Scientist: The target is RRP5 homolog isoform X2 from Eriocheir sinensis: MDFETMLQGSPNSSAVWIQFVSFHLESAEVDKAKAVARRALQVMDAQEEEERLNVWTVLLRLEVLYGGPESVAEAYREALATNDQLKVHLAMAMVYAESENPWRPRGCTSTCPRSSVRS

The starting binder is this nanobody: QVQLQESGGGLVQAGGSLRLSCAASGRLAPDSALGWFRQAPGKEREFVAAIIWGGGRTYDADSVKGRFAISRDNAKNTVYLQMNSLKPEDTAVYYCAARRVVTGPYLGDGPDYWGQGTQVTVSS

Computed backbone of the complex, before any changes:
Amino acid sequence: MDFETMLQGSPNSSAVWIQFVSFHLESAEVDKAKAVARRALQVMDAQEEEERLNVWTVLLRLEVLYGGPESVAEAYREALATNDQLKVHLAMAMVYAESENPWRPRGCTSTCPRSSVRS
Amino acid sequence: QVQLQESGGGLVQAGGSLRLSCAASGRLAPDSALGWFRQAPGKEREFVAAIIWGGGRTYDADSVKGRFAISRDNAKNTVYLQMNSLKPEDTAVYYCAARRVVTGPYLGDGPDYWGQGTQVTVSS
Repeated sequence: MDFETMLQGSPNSSAVWIQFVSFHLESAEVDKAKAVARRALQVMDAQEEEERLNVWTVLLRLEVLYGGPESVAEAYREALATNDQLKVHLAMAMVYAESENPWRPRGCTSTCPRSSVRS
Repeated sequence: QVQLQESGGGLVQAGGSLRLSCAASGRLAPDSALGWFRQAPGKEREFVAAIIWGGGRTYDADSVKGRFAISRDNAKNTVYLQMNSLKPEDTAVYYCAARRVVTGPYLGDGPDYWGQGTQVTVSS
């Protein structure tokens, strides 16, 4: 898969950027996966708010899963500074819910068994 | 694309132990979550336990906490569910399931892949 050629044609497509992130994750290249996500946020038009938020959500997931509290806080602060704050707060809440139980669907917050992962 | 094959189900007496295996026949990325669900007759499928392939972080349902343990073997591309202190209410079909956490669909979609299930029957 030649992602650089695909991105020349679709530089604002979060779907294509996320496939590129996935490619690096499938190769166990977590640092490169993070770099692709950050590059997407540098390349994509500021007006592509939904597409950009999709990529921010992937970056937040990467930091929650592979980073530490400091890197999560830094990414969260950056996202708040460059996006609609309500949407970022909602995205971060969803990412934390996923980290508590990776199978927790949106409509299952009050009735699902509690995970033992977070205190 | 990942295919999942469960094994290790069977009949066991209450208080006994059983180990389920789920072999994956595809590439597992570090952000793959593999886990177990179960469905008893007349009930909805419920979450049992999960593990993140990269790093090995685990999750378990309150109903099995302290009795079941999920683990993985990287070399065999396999996830295990060790079930101890089994009770008749643990009787169910156990399904292996998988999803991608970072790059998969938004969290409300549930698992991307399911196995065919393996029956566990706990007699009193």

How does it sit, numbering each chain sequentially?

Colleague: All structures and binding changes here are computed predictions, not measurements. CDR1 lies against target Leu25 and Tyr66, and CDR2 against Leu65 and the loop around Pro102. CDR3 crosses the target helices bearing Ile18, Ser22 and Arg61, while framework and CDR residues surround target Trp103.

Scientist: Binder Asp112 has no stable target contact. Is binding preserved in the Asp112Ile variant?

Colleague: Yes, predicted binding is essentially preserved. The pose shifts, isoleucine meets target Trp103, and binder Tyr106 reaches target Ile18, Asn54 and Val58. These contacts bring no clear gain, so the starting design remains the template, our best so far.

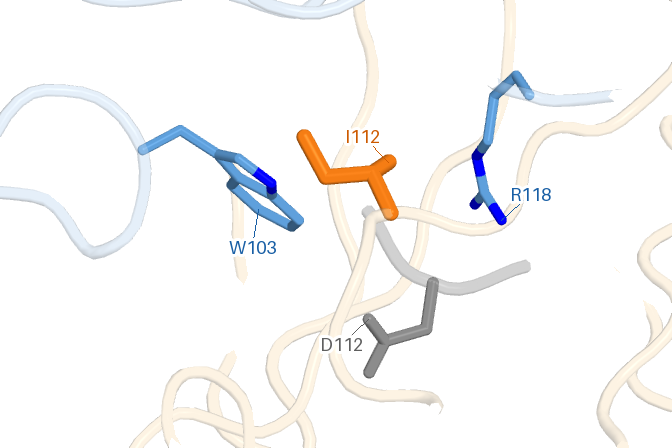
Asp112Ile, with the old side chain gray, the new one orange, and target Trp103 and Arg118 blue. Throughout, dashed lines are the polar contacts of just the one model drawn; some don't hold up in repeat predictions, and the text doesn't count them.

Scientist: Binder Tyr106 touches target Met94 and Arg106, and Pro111 touches target Trp103. Would Tyr106Ile with Pro111Met hurt the grip?

Colleague: No, it should improve the modelled grip, and this becomes the template. In a shifted pose, Ile106 rests on target Ile18 and Asn54, while Met111 has no consistent partner. Binder Pro105 gains target Arg61 and Arg106, and Leu107 gains target Ala15. CDR3 may fit the helices better, but neither mutation can be credited alone.

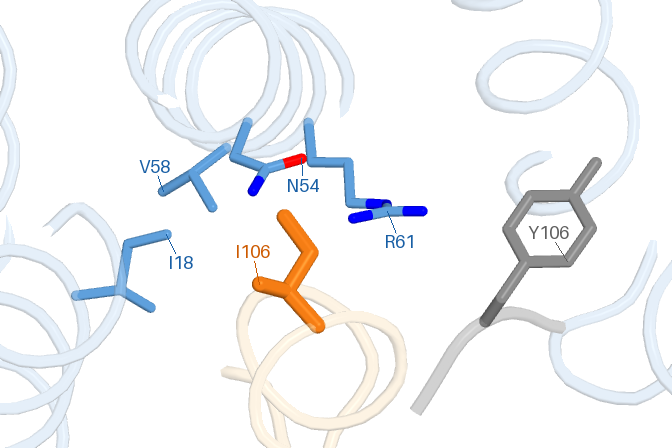
Tyr106Ile near target Ile18, Asn54, Val58 and Arg61, with the old binder laid onto the new pose.

Scientist: Binder Arg100 hydrogen-bonds to target Ser22 and forms a salt bridge with Glu26, while Thr103 touches target Ile18 and Ser22. Tell me plainly whether Arg100Tyr with Thr103Ile helps or harms.

Colleague: It harms predicted binding severely, leaving no reliable pose. Removing a charge pair and a small polar side chain may both matter.

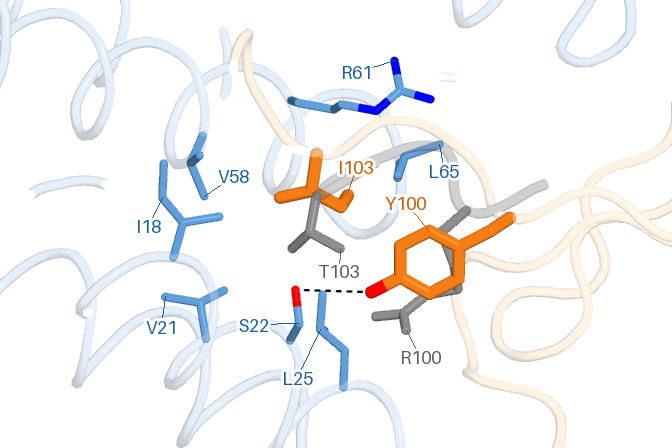
Arg100Tyr and Thr103Ile near target Ile18, Ser22, Leu25 and Arg61.

Scientist: Binder Pro30 touches target Leu25, Ala28, Val30 and Tyr66, and Val102 touches target Leu25, Arg61 and Leu62. Their backbones hydrogen-bond to Tyr66 and Arg61, respectively. Does binding survive Pro30Gly with Val102Pro?

Colleague: No, it's predicted to fall sharply, and the binder's placement is uncertain. Glycine could loosen CDR1, or proline, which lacks a backbone NH, could distort CDR3.

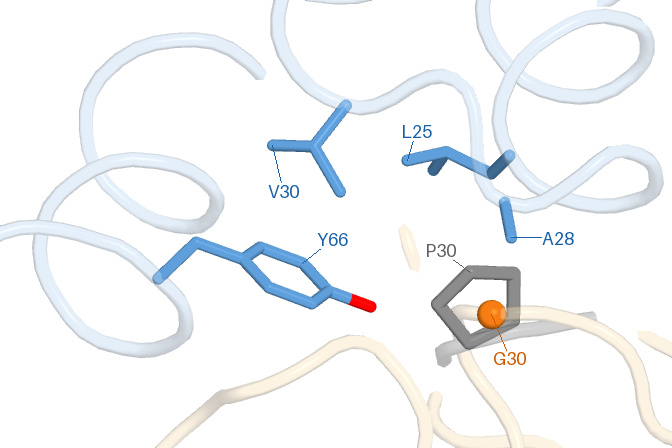
Pro30Gly beside target Leu25, Ala28, Val30 and Tyr66.

Scientist: Binder Ile52 contacts target Leu65, and Asp112 now touches and hydrogen-bonds to target Trp103. Would Ile52Leu with Asp112Leu hurt?

Colleague: No, predicted binding holds steady, and the template stays. Leu52 only grazes Leu65, and Leu112 meets Trp103 without the hydrogen bond. As the pose shifts, binder Phe47 gains Trp103 while other contacts disappear, so the changes may offset each other.

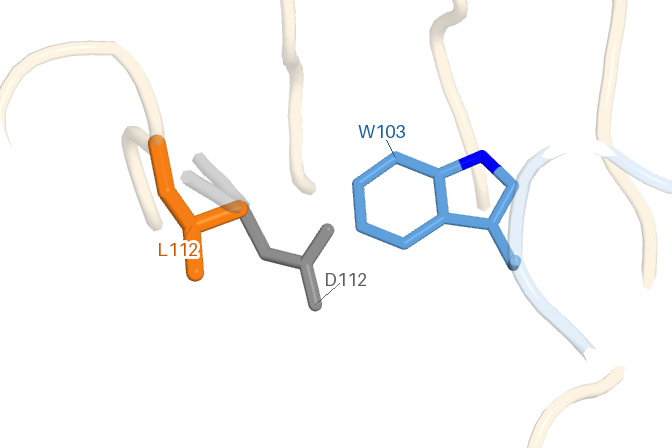
Asp112Leu beside target Trp103.

Scientist: Binder Gly54 brushes target Tyr66. Does Gly54Arg help or harm?

Colleague: Neither, really, in the prediction, so it isn't kept. Arginine lies against Tyr66, but restraining such a flexible side chain may cost what the contact earns.

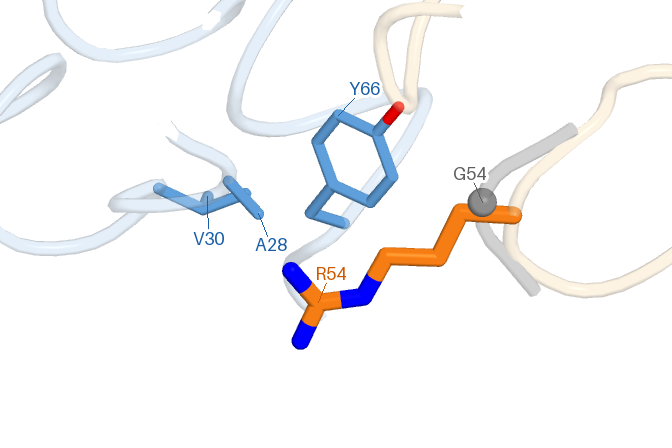
Gly54Arg near target Ala28, Val30 and Tyr66.

Scientist: Binder Ala97 sits against target Trp103. Is binding preserved with Ala97Leu?

Colleague: No, predicted binding is reduced. Leucine still touches Trp103, but the pose moves. Binder Phe47 and Ala50 gain that ring, Asp112 loses its hydrogen bond to it, and Ala33 loses target Pro102. The extra bulk probably forces a poorer fit.

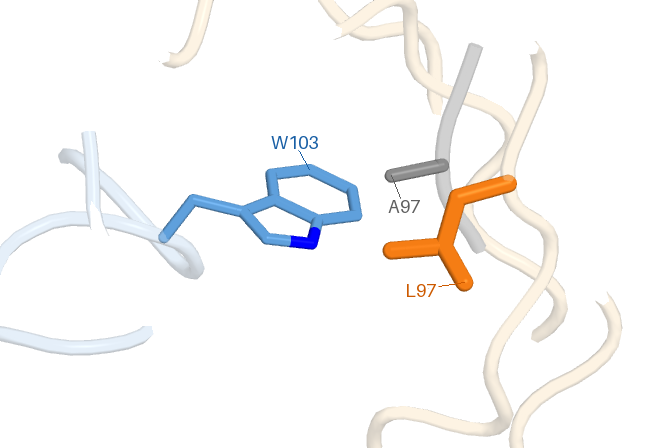
Ala97Leu beside target Trp103.

Scientist: Binder Asp31 hydrogen-bonds through its backbone to target Tyr66. Would Asp31Ser hurt the grip?

Colleague: Yes, it's expected to weaken binding greatly, and no dependable pose emerges. The contact doesn't explain this, since serine has the same backbone. Perhaps aspartate helps shape CDR1.

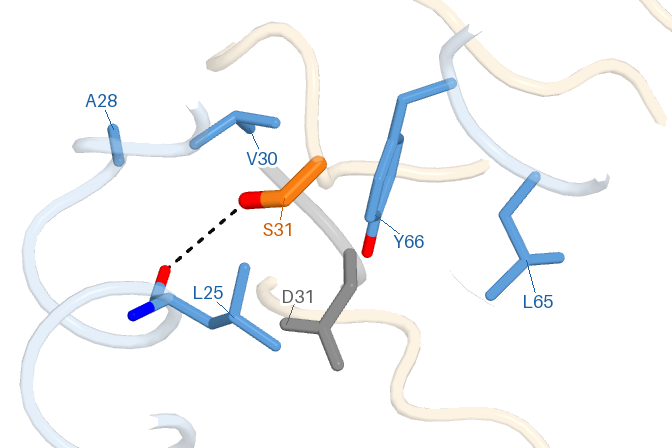
Asp31Ser near target Leu25, Leu65 and Tyr66.

Scientist: Binder Gly35 skims target Trp103, and Thr103 meets target Ile18 and Ser22. Plainly, does Gly35Lys with Thr103Trp help or harm?

Colleague: It harms computed binding badly, with no trustworthy pose to inspect. Both replacements are much larger, so either might crowd the interface.

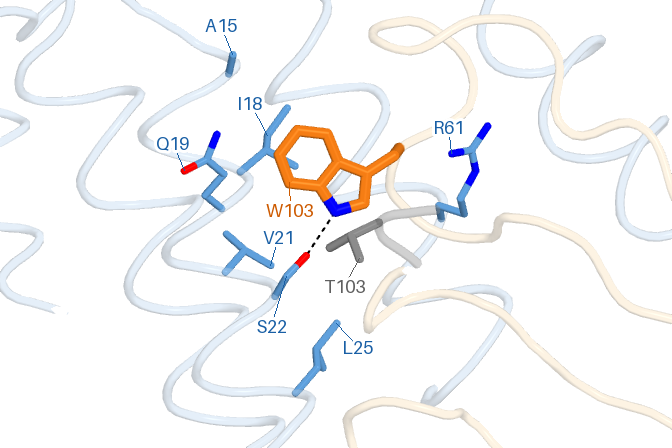
Thr103Trp near target Ile18, Gln19, Ser22 and Leu25.

Scientist: Binder Arg57 lightly touches target Val64, Leu65 and Ser99, while Pro105 rests on target Arg61 and Arg106. Is binding preserved with Arg57Leu and Pro105Ala?

Colleague: No, it's predicted to weaken. Leu57 makes no lasting contact, and Ala105 only just reaches Arg61. Losing proline's packing and stiffness could be responsible, as could losing the arginine.

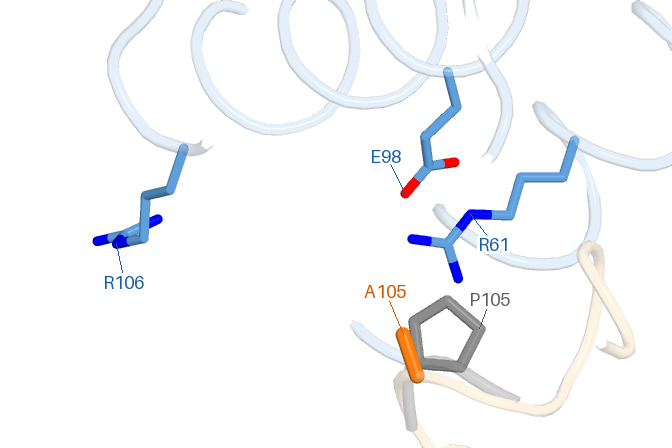
Pro105Ala near target Arg61, Glu98 and Arg106.

Scientist: Binder Pro30 still sits among target Leu25, Ala28, Val30 and Tyr66. Would Pro30Ser hurt the grip?

Colleague: No, it improves predicted binding greatly and becomes the template. Ser30 keeps the backbone bond to Tyr66 and hydrogen-bonds to Leu25's backbone through both its own backbone and its side chain. Binder Asp31 also gains contact with Leu25. The likely reason is that serine offers an NH and a hydroxyl, two donors proline lacks.

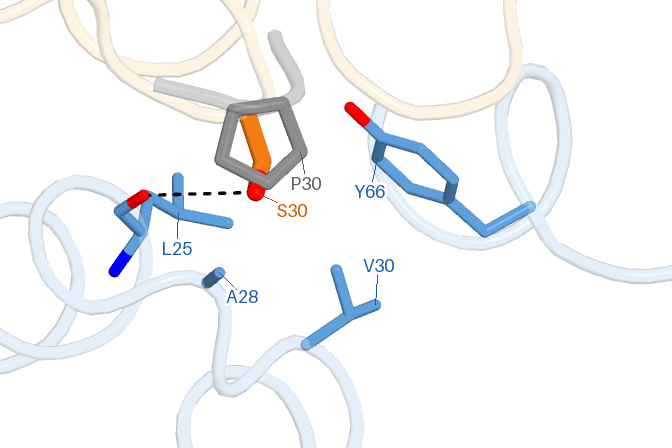
Pro30Ser beside target Leu25, Ala28, Val30 and Tyr66.

Scientist: Binder Ala98 hardly reaches target Trp103. Tell me whether Ala98Tyr helps or harms.

Colleague: Neither, by the prediction, so the template stands. Tyrosine gets no better hold on Trp103, suggesting its ring adds little here. Binder Arg45 picks up target Cys112 without evident benefit.

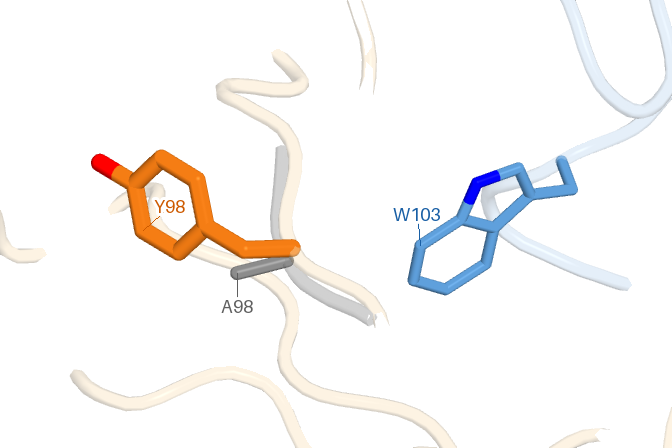
Ala98Tyr near target Trp103.

Scientist: Binder Tyr59 lies along target Glu100, Asn101 and Pro102. Is binding preserved with Tyr59Phe?

Colleague: Yes, modelled binding is essentially preserved, and the template keeps tyrosine. Phenylalanine covers the same residues, so the ring appears sufficient without its hydroxyl.

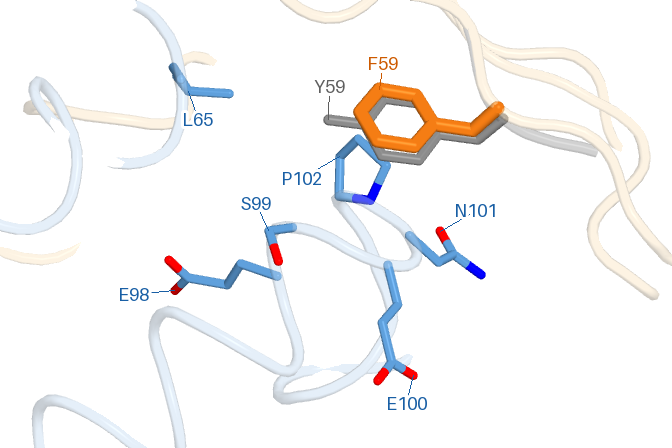
Tyr59Phe beside target Ser99, Glu100, Asn101 and Pro102.

Scientist: Binder Gly55 has no regular partner on the target. Would Gly55Val hurt?

Colleague: No, it's expected to improve binding, and it joins the template. Valine presses against target Tyr66, and binder Ser30 gains a hydrogen bond to that tyrosine, although Arg57 loses one to target Val64's backbone. A compact hydrophobic group probably suits the aromatic ring.

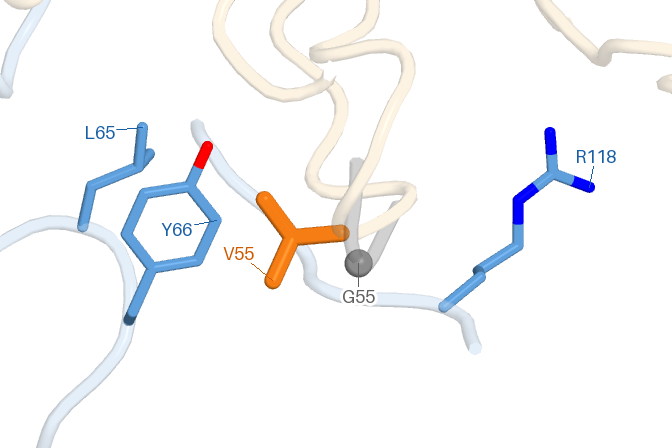
Gly55Val near target Leu65, Tyr66 and Arg118.

Scientist: Binder Ile106 touches target Ile18 and Asn54. Does the reversal, Ile106Tyr, help or harm?

Colleague: Neither, really: predicted binding is similar, so isoleucine stays. Tyrosine keeps those partners and adds target Thr57, Val58 and Arg61, hydrogen-bonding to the last. More contacts need not mean a better design, and isoleucine seems inessential in this template.

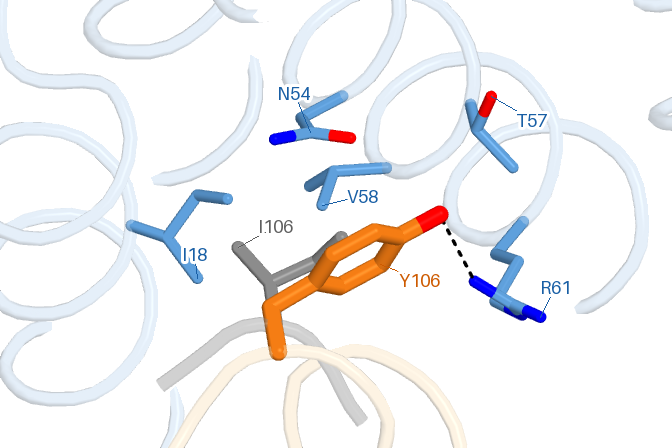
Ile106Tyr near target Ile18, Asn54, Thr57, Val58 and Arg61.

Scientist: Binder Ser30 hydrogen-bonds to target Leu25 and Tyr66, while binder Asp31 touches the former and bonds through its backbone to the latter. Is binding preserved with Ser30Arg and Asp31Gly?

Colleague: No, predicted binding drops steeply, and the pose is unresolved. Arginine may be too large here, though replacing Asp31 alone is already damaging in the earlier variant.

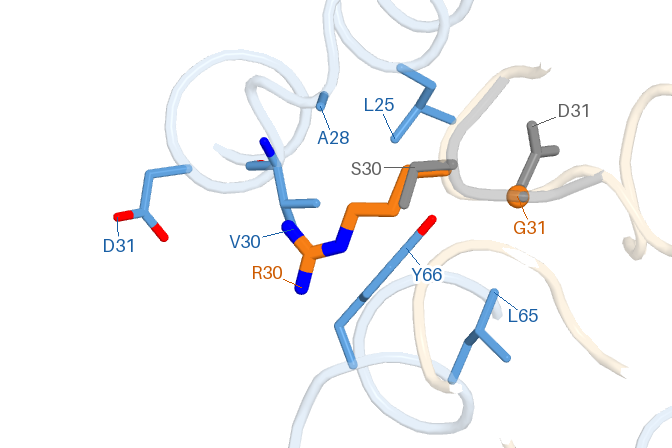
Ser30Arg and Asp31Gly laid onto the template's pose, near target Leu25, Ala28, Val30 and Tyr66.

Scientist: Which design is best overall?

Colleague: The one carrying Pro30Ser, Gly55Val, Tyr106Ile and Pro111Met, with a confidently modelled interface and far better predicted binding than the start: QVQLQESGGGLVQAGGSLRLSCAASGRLASDSALGWFRQAPGKEREFVAAIIWGVGRTYDADSVKGRFAISRDNAKNTVYLQMNSLKPEDTAVYYCAARRVVTGPILGDGMDYWGQGTQVTVSS

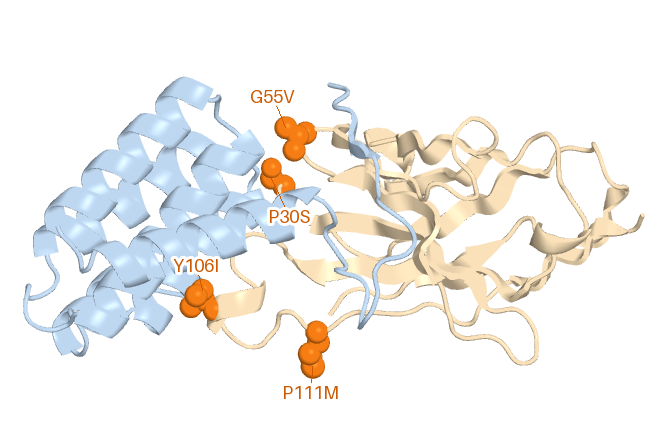
The final complex, with the target pale blue, the binder pale orange and the mutated side chains as orange spheres.

Scientist: What does this target want from a binder?

Colleague: Around target Leu25 and Tyr66, the predictions favor a small hydrogen-bond donor at binder position 30, aspartate at 31 and a compact hydrophobic residue at 55. Around target Pro102 and Trp103, they favor keeping binder Ala97 small, and accept tyrosine or phenylalanine at 59.

Along the helices, they favor retaining the binder's charged Arg100, compact Val102 and Thr103, and rigid Pro105, though that evidence comes only from paired mutations. Binder positions 54, 98, 106 and 112 tolerate the replacements tried. The things to avoid are crowding target Trp103 from position 97, replacing binder Asp31, and assuming that extra contacts alone will improve predicted binding.